Fitting a nanobody to the strand and helices of a plasmid stabilization protein

A site that mixes exposed backbone, hydrophobic side chains and charges of both signs asks a binder to satisfy several kinds of chemistry at once. The plasmid stabilization protein from the Terrabacteria group posed this problem to a nanobody. All structures and binding effects described here were inferred by computation, and none was measured.

Target sequence: MNSYEIIVTPDAEADLYEIKNYIAKTLLVSDVALNYIRVIRNEMEKLSYMADSIAPVAREPWHSRGVRKISAKNFYIYYRPDEVSGRVYVLNVIYAKRDQLKVLNKMNLYD

Starting nanobody: EVQLVESGGGLVQPGGSLRLSCAASGFTFSRPTMSWVRQAPGKGLEWVATIFQVAGLADYVDSVKGRFTISRDNAKKSLYLQMNSLRAEDTAVYYCAKNKGDIGRHSFDYRGQGTLVTVSS

Structure prediction before any mutation:
């Protein structure tokens, strides 16, 4: 079982900032927003040991390019493992009810 | 070359406060997760706190929550640990640590030489 170093891309970083601010503003409680981000971070952390056990998304060309996702709360964490470098690149963190094909079409894969 | 240099340790009475500093060089300080870890006499390393660059999130071991505050100053390439309401069980050598990657809390690339904190009545 590989142990991956987790790299948060600029796009994923921006997504997390956006999520934090949206939740804090919508729920009027910053502690809830931070806890939500903490849960997402905890799921990302698991990718260090489970990234290879998740099949790529089914739709081409992202399947062939190795794009994978896991769920965290109401969000998908899109990522791409790179076995050669021993790194997982977290590409985006996306609200699950958005049009995922539109998200994928705009996604920078950093490959 | 990565270097991490801790300072600010010393002798303090229970209930007192100390502020630890860590000067960092040899890497892009604003990217990695940074941590404080400690080692009490005769014990193994214990993770104390981690600060993530992303979202400004900080996590703490339960025994220090509400008493310790981790912070970073990217312009000064410095990591800090404000320790309030100190207890005898906080006595340890405190190490500044650079984590592997952007998310890890318990995986470390580099650690400094440490600064001793003694809490004694």
């Amino acid at each position: 079982m590989n142990s991956y170093e987790i790299i948060v891309t600029p796009d994923a970083e921006a997504d997390l900032y956006e999520i934090k601010n949206y939740i804090a503003k919508t729920l009027l409680v910053s502690d809830v927003a931070l806890n939500y981000i903490r849960v997402i971070r905890n799921e990302m952390e698991k990718l260090s040991y489970m990234a290879d056990s998740i099949a790529p998304v089914a739709r081409e060309p992202w399947h062939s390019r190795g794009v994978r996702k896991i769920s965290a709360k109401n969000f998908y964490i899109y990522y791409r493992p790179d076995e050669v470098s021993g790194r997982v690149y977290v590409l985006n963190v996306i609200y699950a009810k958005r049009d995922q094909l539109k998200v994928l079409n705009k996604m920078n894969l950093y490959d | 070359e990565v270097q991490l240099v801790e300072s600010g340790g010393g002798l303090v009475q229970p209930g007192g406060s100390l502020r630890l500093s860590c000067a960092a060089s040899g890497f892009t300080f604003s990217r990695p997760t940074m941590s404080w870890v400690r080692q009490a006499p005769g014990k193994g390393l214990e993770w104390v706190a981690t600060i993530f660059q992303v979202a400004g999130l900080a996590d703490y071991v339960d025994s220090v929550k509400g008493r310790f505050t981790i912070s970073r100053d990217n312009a000064k390439k410095s990591l800090y640990l404000q320790m309030n309401s100190l207890r005898a069980e906080d006595t340890a050598v405190y190490y500044c640590a650079k984590n592997k990657g952007d998310i890890g809390r318990h995986s470390f690339d580099y650690r400094g030489q440490g600064t001793l904190v003694t809490v004694s009545s």

Residues are numbered sequentially along each chain, without an antibody scheme. At the start, the nanobody's CDR2 loop lay against the target's helices, while CDR3 ran along the target strand from Glu5 to Val8 and reached Glu45. Each step mutated the incumbent, the best nanobody so far.

1. Valine 54 to tryptophan was combined with aspartate 102 to lysine. Val54 had rested against target Leu16, while Asp102 had hydrogen-bonded to the target backbone at Ile6 and Val8. The variant ranked far worse than the start and had no reliable pose. Either added bulk or disturbed strand bonding could have been responsible.

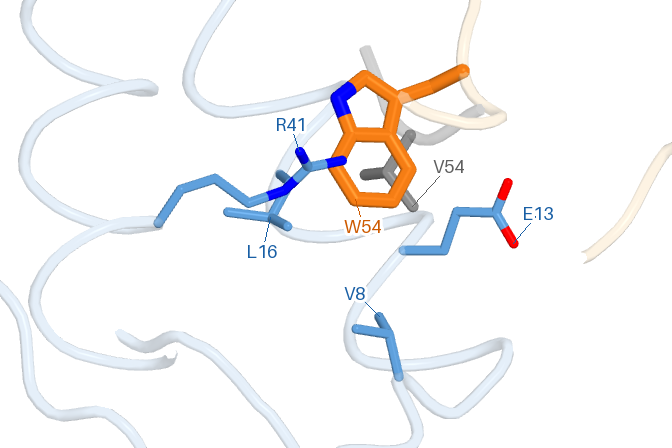
Valine 54 to tryptophan is overlaid on the earlier pose, with the old side chain gray, the new one orange, and target Val8, Glu13, Leu16 and Arg41 blue. Each close-up shows one of several predicted models, with close polar atoms joined by dashes; the discussion ignores those that don't recur across predictions.

2. The mutations were phenylalanine 52 to tyrosine, alanine 55 to glycine and aspartate 102 to threonine. Phe52 had packed against target Arg41, the Ala55 backbone had bonded to target Lys20, and Asp102 had held the strand. By the model, binding became far less likely. No dependable complex emerged, and the three effects could not be separated.

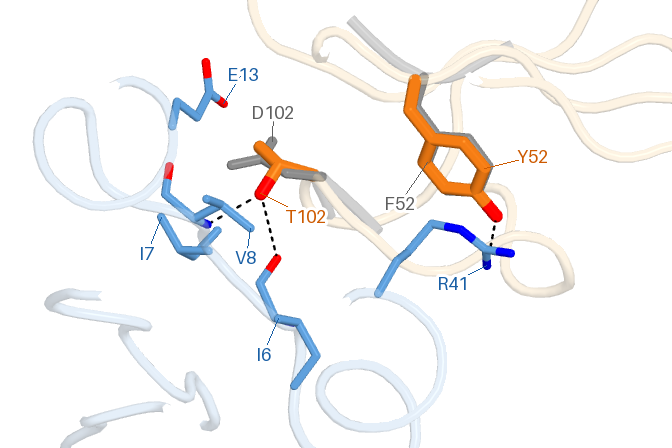
Aspartate 102 to threonine and phenylalanine 52 to tyrosine appear with target Ile6, Ile7, Val8, Glu13 and Arg41.

3. Glutamine 53 to arginine accompanied alanine 58 to proline. Gln53 had only grazed target Glu13, and the Ala58 backbone had bonded to target Arg38. This variant ranked better and became the incumbent. Arg53 formed a salt bridge with Glu13 and bonded to the backbone of target Val8, a bond that binder Arg31 lost. Pro58 made little contact, so the new charge pair was the likelier contributor, although neither mutation was tested alone.

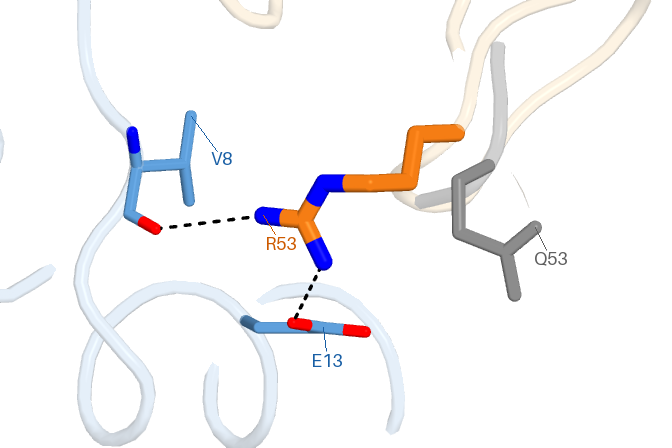
Glutamine 53 to arginine is shown with target Val8 and Glu13.

4. Phenylalanine 52 to glutamine and aspartate 102 to isoleucine altered the contacts with target Arg41 and the strand, respectively. The pair was expected to hurt greatly, and the model could not place the variant with confidence. Glutamine lacks a ring to lay against arginine, and an isoleucine side chain cannot accept hydrogen bonds; either loss may have mattered.

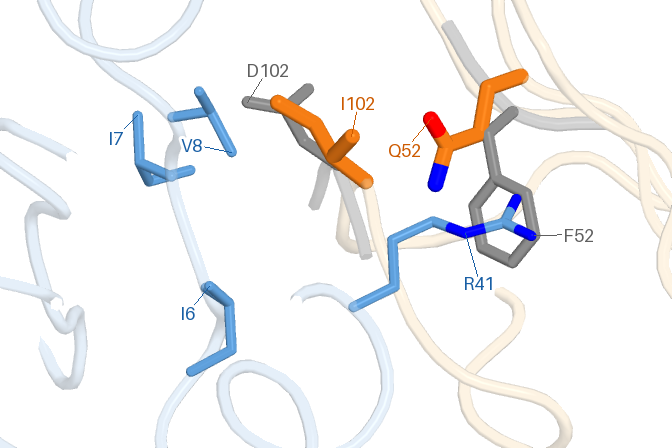
Aspartate 102 to isoleucine and phenylalanine 52 to glutamine are overlaid on the earlier pose beside target Ile6, Ile7, Val8 and Arg41.

5. This step changed glycine 56 to proline, leucine 57 to glutamine and arginine 105 to serine. Gly56 had brushed the helices, Leu57 had contacted target Leu34 and Arg41, and Arg105 had formed a salt bridge with target Glu45. A far weaker binder was expected, with no settled pose. A constrained loop, lost packing and the missing charge were all plausible causes.

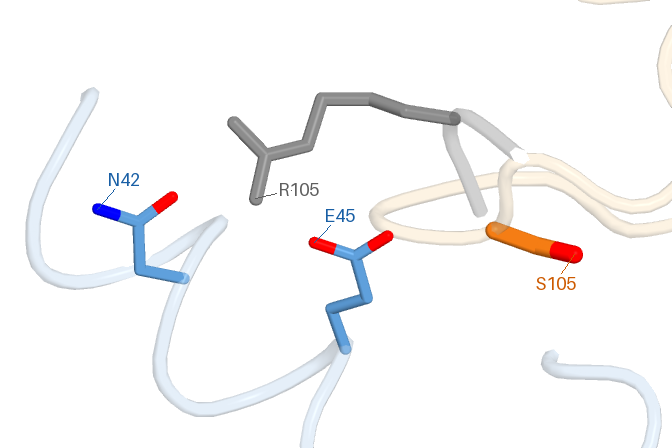
Arginine 105 to serine is overlaid on the earlier pose near target Asn42 and Glu45.

6. Arginine 31 to lysine was paired with histidine 106 to asparagine. Arg31 no longer had a steady partner, and His106 lightly touched target Glu45. The variant ranked worse. Neither new residue made a lasting contact, but binder Gly101 lost its backbone bond to target Glu5, suggesting an indirect effect on CDR3.

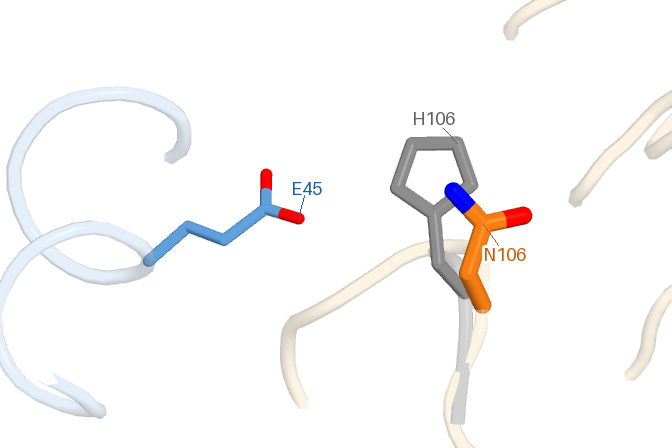
Histidine 106 to asparagine is shown with target Glu45.

7. Aspartate 102 to leucine and histidine 106 to leucine replaced the strand's bonding partner and a marginal neighbor of target Glu45. The model judged binding far less likely and found no trustworthy pose. Leucine resembles aspartate in shape, so polarity at 102 may have mattered, though the second mutation clouded that inference.

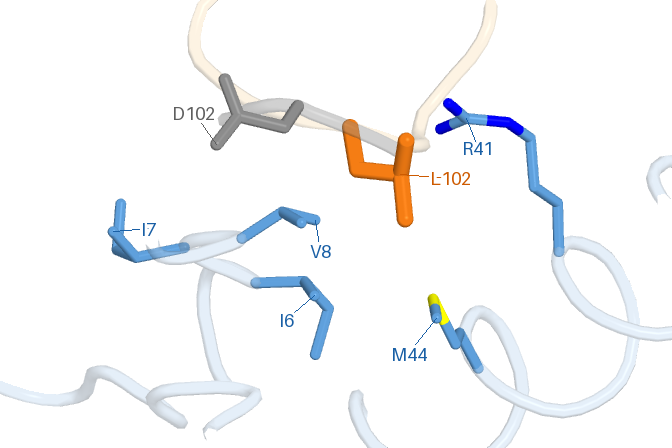
Aspartate 102 to leucine appears among target Ile6, Ile7, Val8, Arg41 and Met44.

8. Phenylalanine 52 to histidine came with arginine 105 to asparagine. The old residues had engaged target Arg41 and Glu45, respectively. The variant ranked far worse, and its placement was uncertain. A smaller, more polar ring may have packed poorly, and neutral asparagine could not supply a salt bridge.

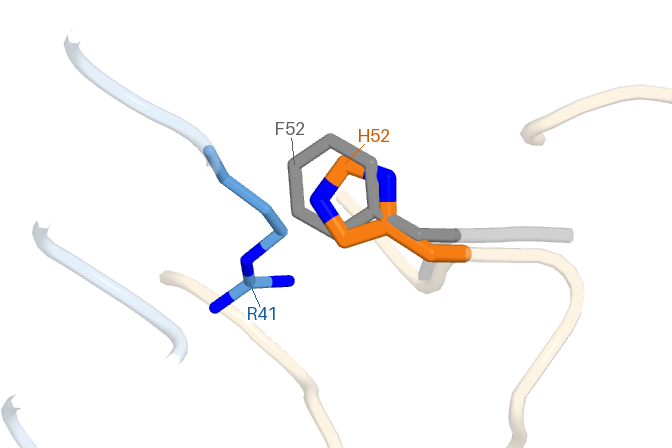
Phenylalanine 52 to histidine is overlaid on the earlier pose beside target Arg41.

9. The mutations were threonine 33 to asparagine, valine 54 to isoleucine and alanine 55 to leucine. Thr33 had lacked a steady contact, Val54 had packed against target Val8, Glu13 and Leu16, and Ala55 had scarcely reached the helices. The variant was expected to be a far stronger binder, and all three mutations were carried forward. Leu55 packed against target Leu16, Tyr17, Lys20 and Ile37, and its backbone bonded to Tyr17. Ile54 retained Val8 and Glu13, while Asn33 remained unengaged. Leucine plausibly covered a hydrophobic patch that alanine was too short to fill, although its effect was not isolated.

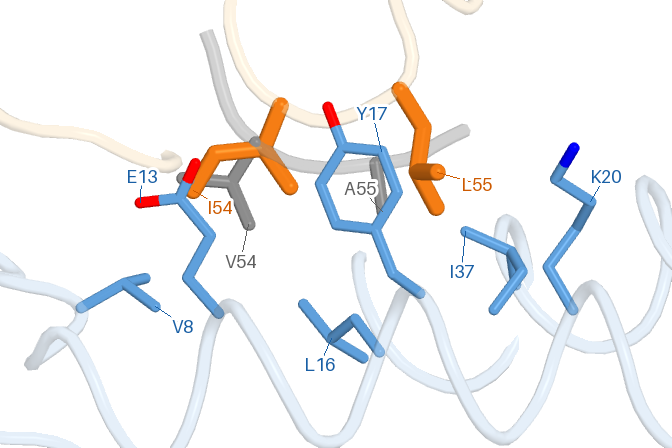
Alanine 55 to leucine and valine 54 to isoleucine appear with target Val8, Glu13, Leu16, Tyr17, Lys20 and Ile37.

10. Phenylalanine 52 to glutamate and aspartate 102 to threonine revisited the partners of target Arg41 and the strand. Together they were expected to hurt severely, and no reliable pose was found. Offering Arg41 an opposite charge apparently could not offset the loss of the ring, the aspartate or both.

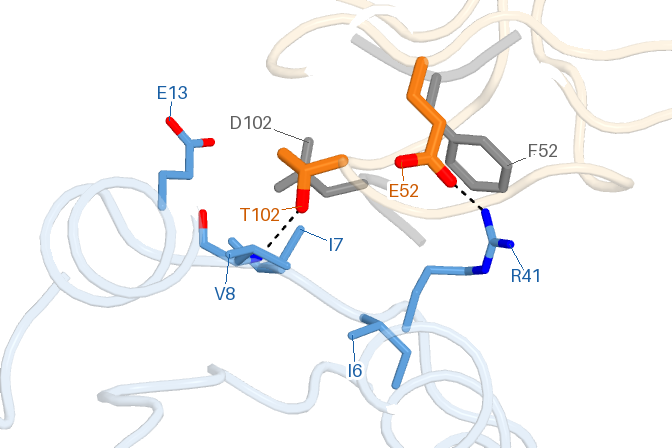
Aspartate 102 to threonine and phenylalanine 52 to glutamate are shown with target Ile6, Ile7, Val8, Glu13 and Arg41.

11. Isoleucine 54 to phenylalanine was combined with proline 58 to isoleucine. Ile54 had lain against target Val8 and Glu13, and the Pro58 backbone had by now bonded to target Arg38. More likely to bind by the model, this variant became the incumbent. Phe54 added target Tyr17 to its contacts, while Ile58 preserved the backbone bond. Nearby, binder Asp59 regained a salt bridge with Arg38, though Leu55 and Leu57 lost some packing. Contact between the aromatic rings may have contributed, as may a rearranged loop.

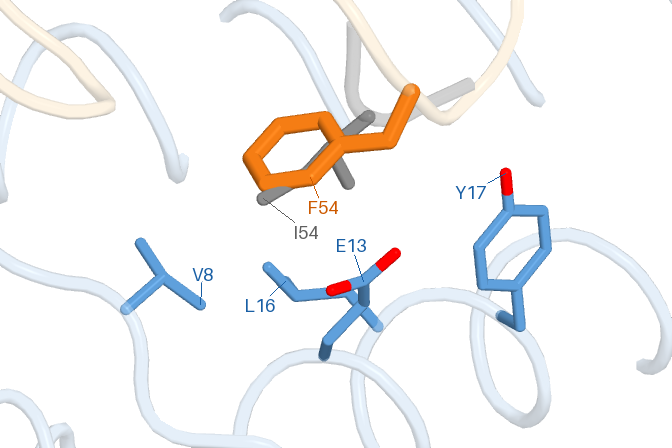
Isoleucine 54 to phenylalanine appears with target Val8, Glu13, Leu16 and Tyr17.

12. Phenylalanine 54 to methionine and histidine 106 to glycine replaced the ring against target Val8, Glu13 and Tyr17 and the light contact with target Glu45. The result ranked far worse. Met54 kept the same partners and Gly106 had none, so the contacts did not explain so large a fall.

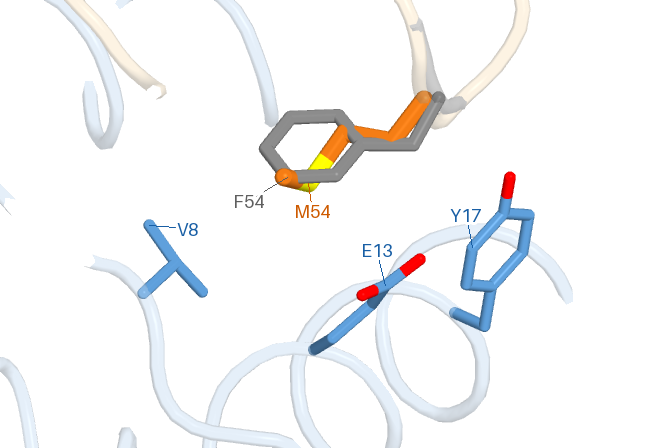
Phenylalanine 54 to methionine is shown with target Val8, Glu13 and Tyr17.

13. Arginine 53 to leucine accompanied phenylalanine 54 to tyrosine. Arg53 had paired with target Glu13, beside the Phe54 packing site. A weaker binder was expected. Leu53 had no stable partner, Tyr54 packed only against Glu13, and binder Leu55 lost its hold on target Tyr17. The missing salt bridge, or a hydroxyl ill suited to this patch, could have explained the decline.

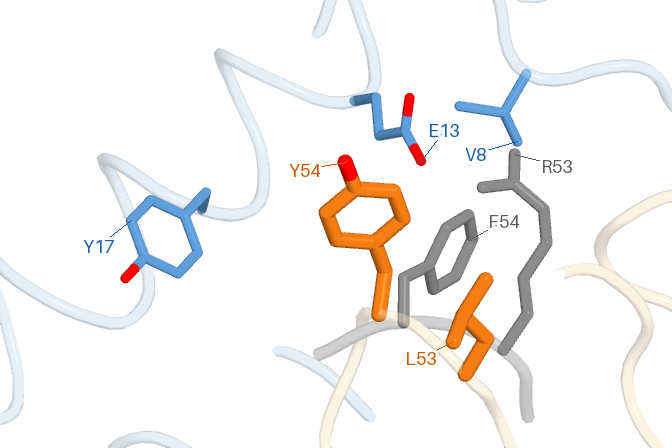
Phenylalanine 54 to tyrosine and arginine 53 to leucine appear beside target Val8, Glu13 and Tyr17.

14. This step changed phenylalanine 54 to isoleucine and aspartate 59 to glycine. Phe54 had covered target Val8, Glu13 and Tyr17, and Asp59 had formed salt bridges with target Arg38 and Arg41. The variant ranked far worse and could not be placed reliably. Because Ile54 had been tolerated in step 9, suspicion fell mainly on the loss of Asp59.

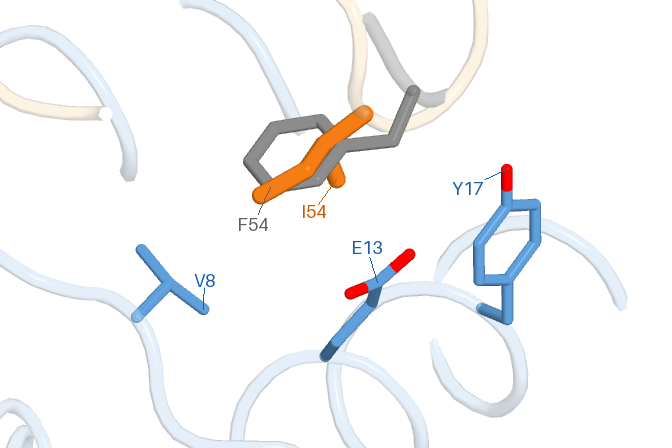
Phenylalanine 54 to isoleucine is overlaid on the earlier pose with target Val8, Glu13 and Tyr17.

15. Phenylalanine 52 to glutamine was paired with lysine 100 to asparagine. Phe52 had rested on target Arg41, whereas Lys100 had only skimmed target Glu5. Binding was far less likely by the model, with no convincing pose. The lost ring seemed the likelier cause, although Lys100 might have supported its own loop.

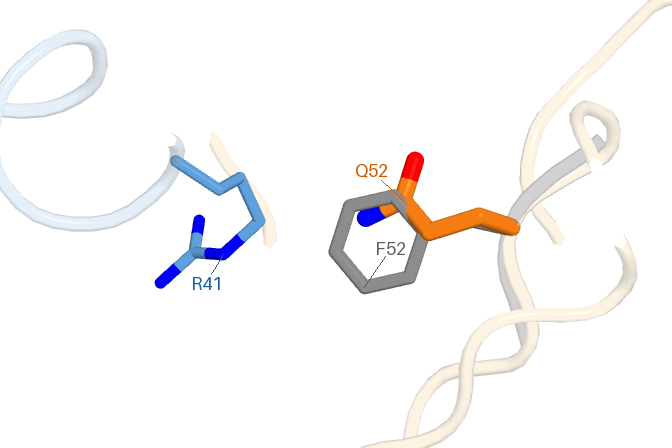
Phenylalanine 52 to glutamine is overlaid on the earlier pose next to target Arg41.

16. The mutations were arginine 53 to methionine, aspartate 59 to tryptophan and aspartate 102 to isoleucine. On the target, Arg53 had held Glu13, Asp59 had held Arg38 and Arg41, and Asp102 had held the strand. The set was expected to hurt greatly and gave no dependable complex. Hydrophobic replacements probably left these polar partners unsatisfied.

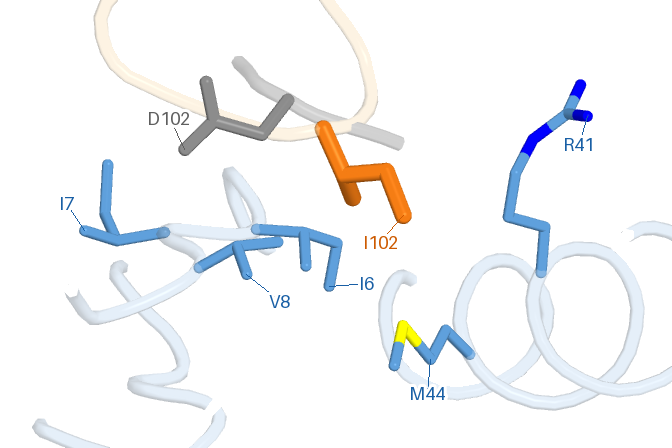
Aspartate 102 to isoleucine is shown among target Ile6, Ile7, Val8, Arg41 and Met44.

The best design was the incumbent from step 11, which ranked far better than the start and had a confidently predicted interface. It differed from the start by Asn33, Arg53, Phe54, Leu55 and Ile58.

Final nanobody: EVQLVESGGGLVQPGGSLRLSCAASGFTFSRPNMSWVRQAPGKGLEWVATIFRFLGLIDYVDSVKGRFTISRDNAKKSLYLQMNSLRAEDTAVYYCAKNKGDIGRHSFDYRGQGTLVTVSS

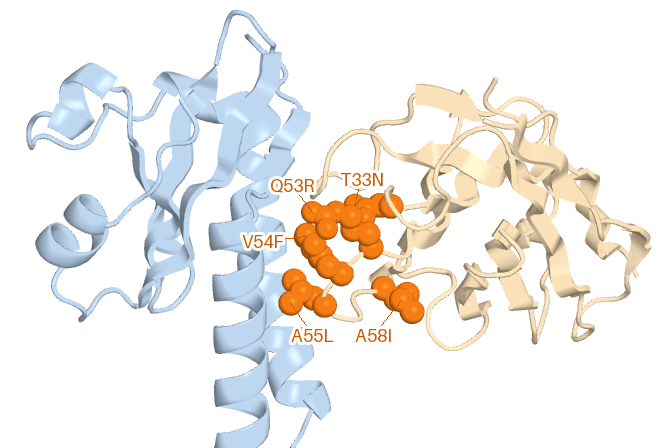
The whole final complex is shown with the target pale blue, the binder pale orange and the side chains that differ from the start as orange spheres.

The predictions favored hydrophobic packing bordered by complementary charges. In CDR2, this meant phenylalanine at 52 against target Arg41, phenylalanine at 54 against target Val8 and Tyr17, and leucine at 55 against target Leu16 and Tyr17. Binder Leu57 covered target Ile37, and binder Ile103, never varied, packed between strand and helix. The favored charges were arginine at 53 for target Glu13, aspartate at 59 for target Arg38 and Arg41, and arginine at 105 for target Glu45, with aspartate at 102 bonding to the strand backbone. The predictions disfavored variants that removed these charges or replaced Phe52, Phe54 or even the lightly engaged His106. Because mutations always came in groups, each preference at a single position remained an inference.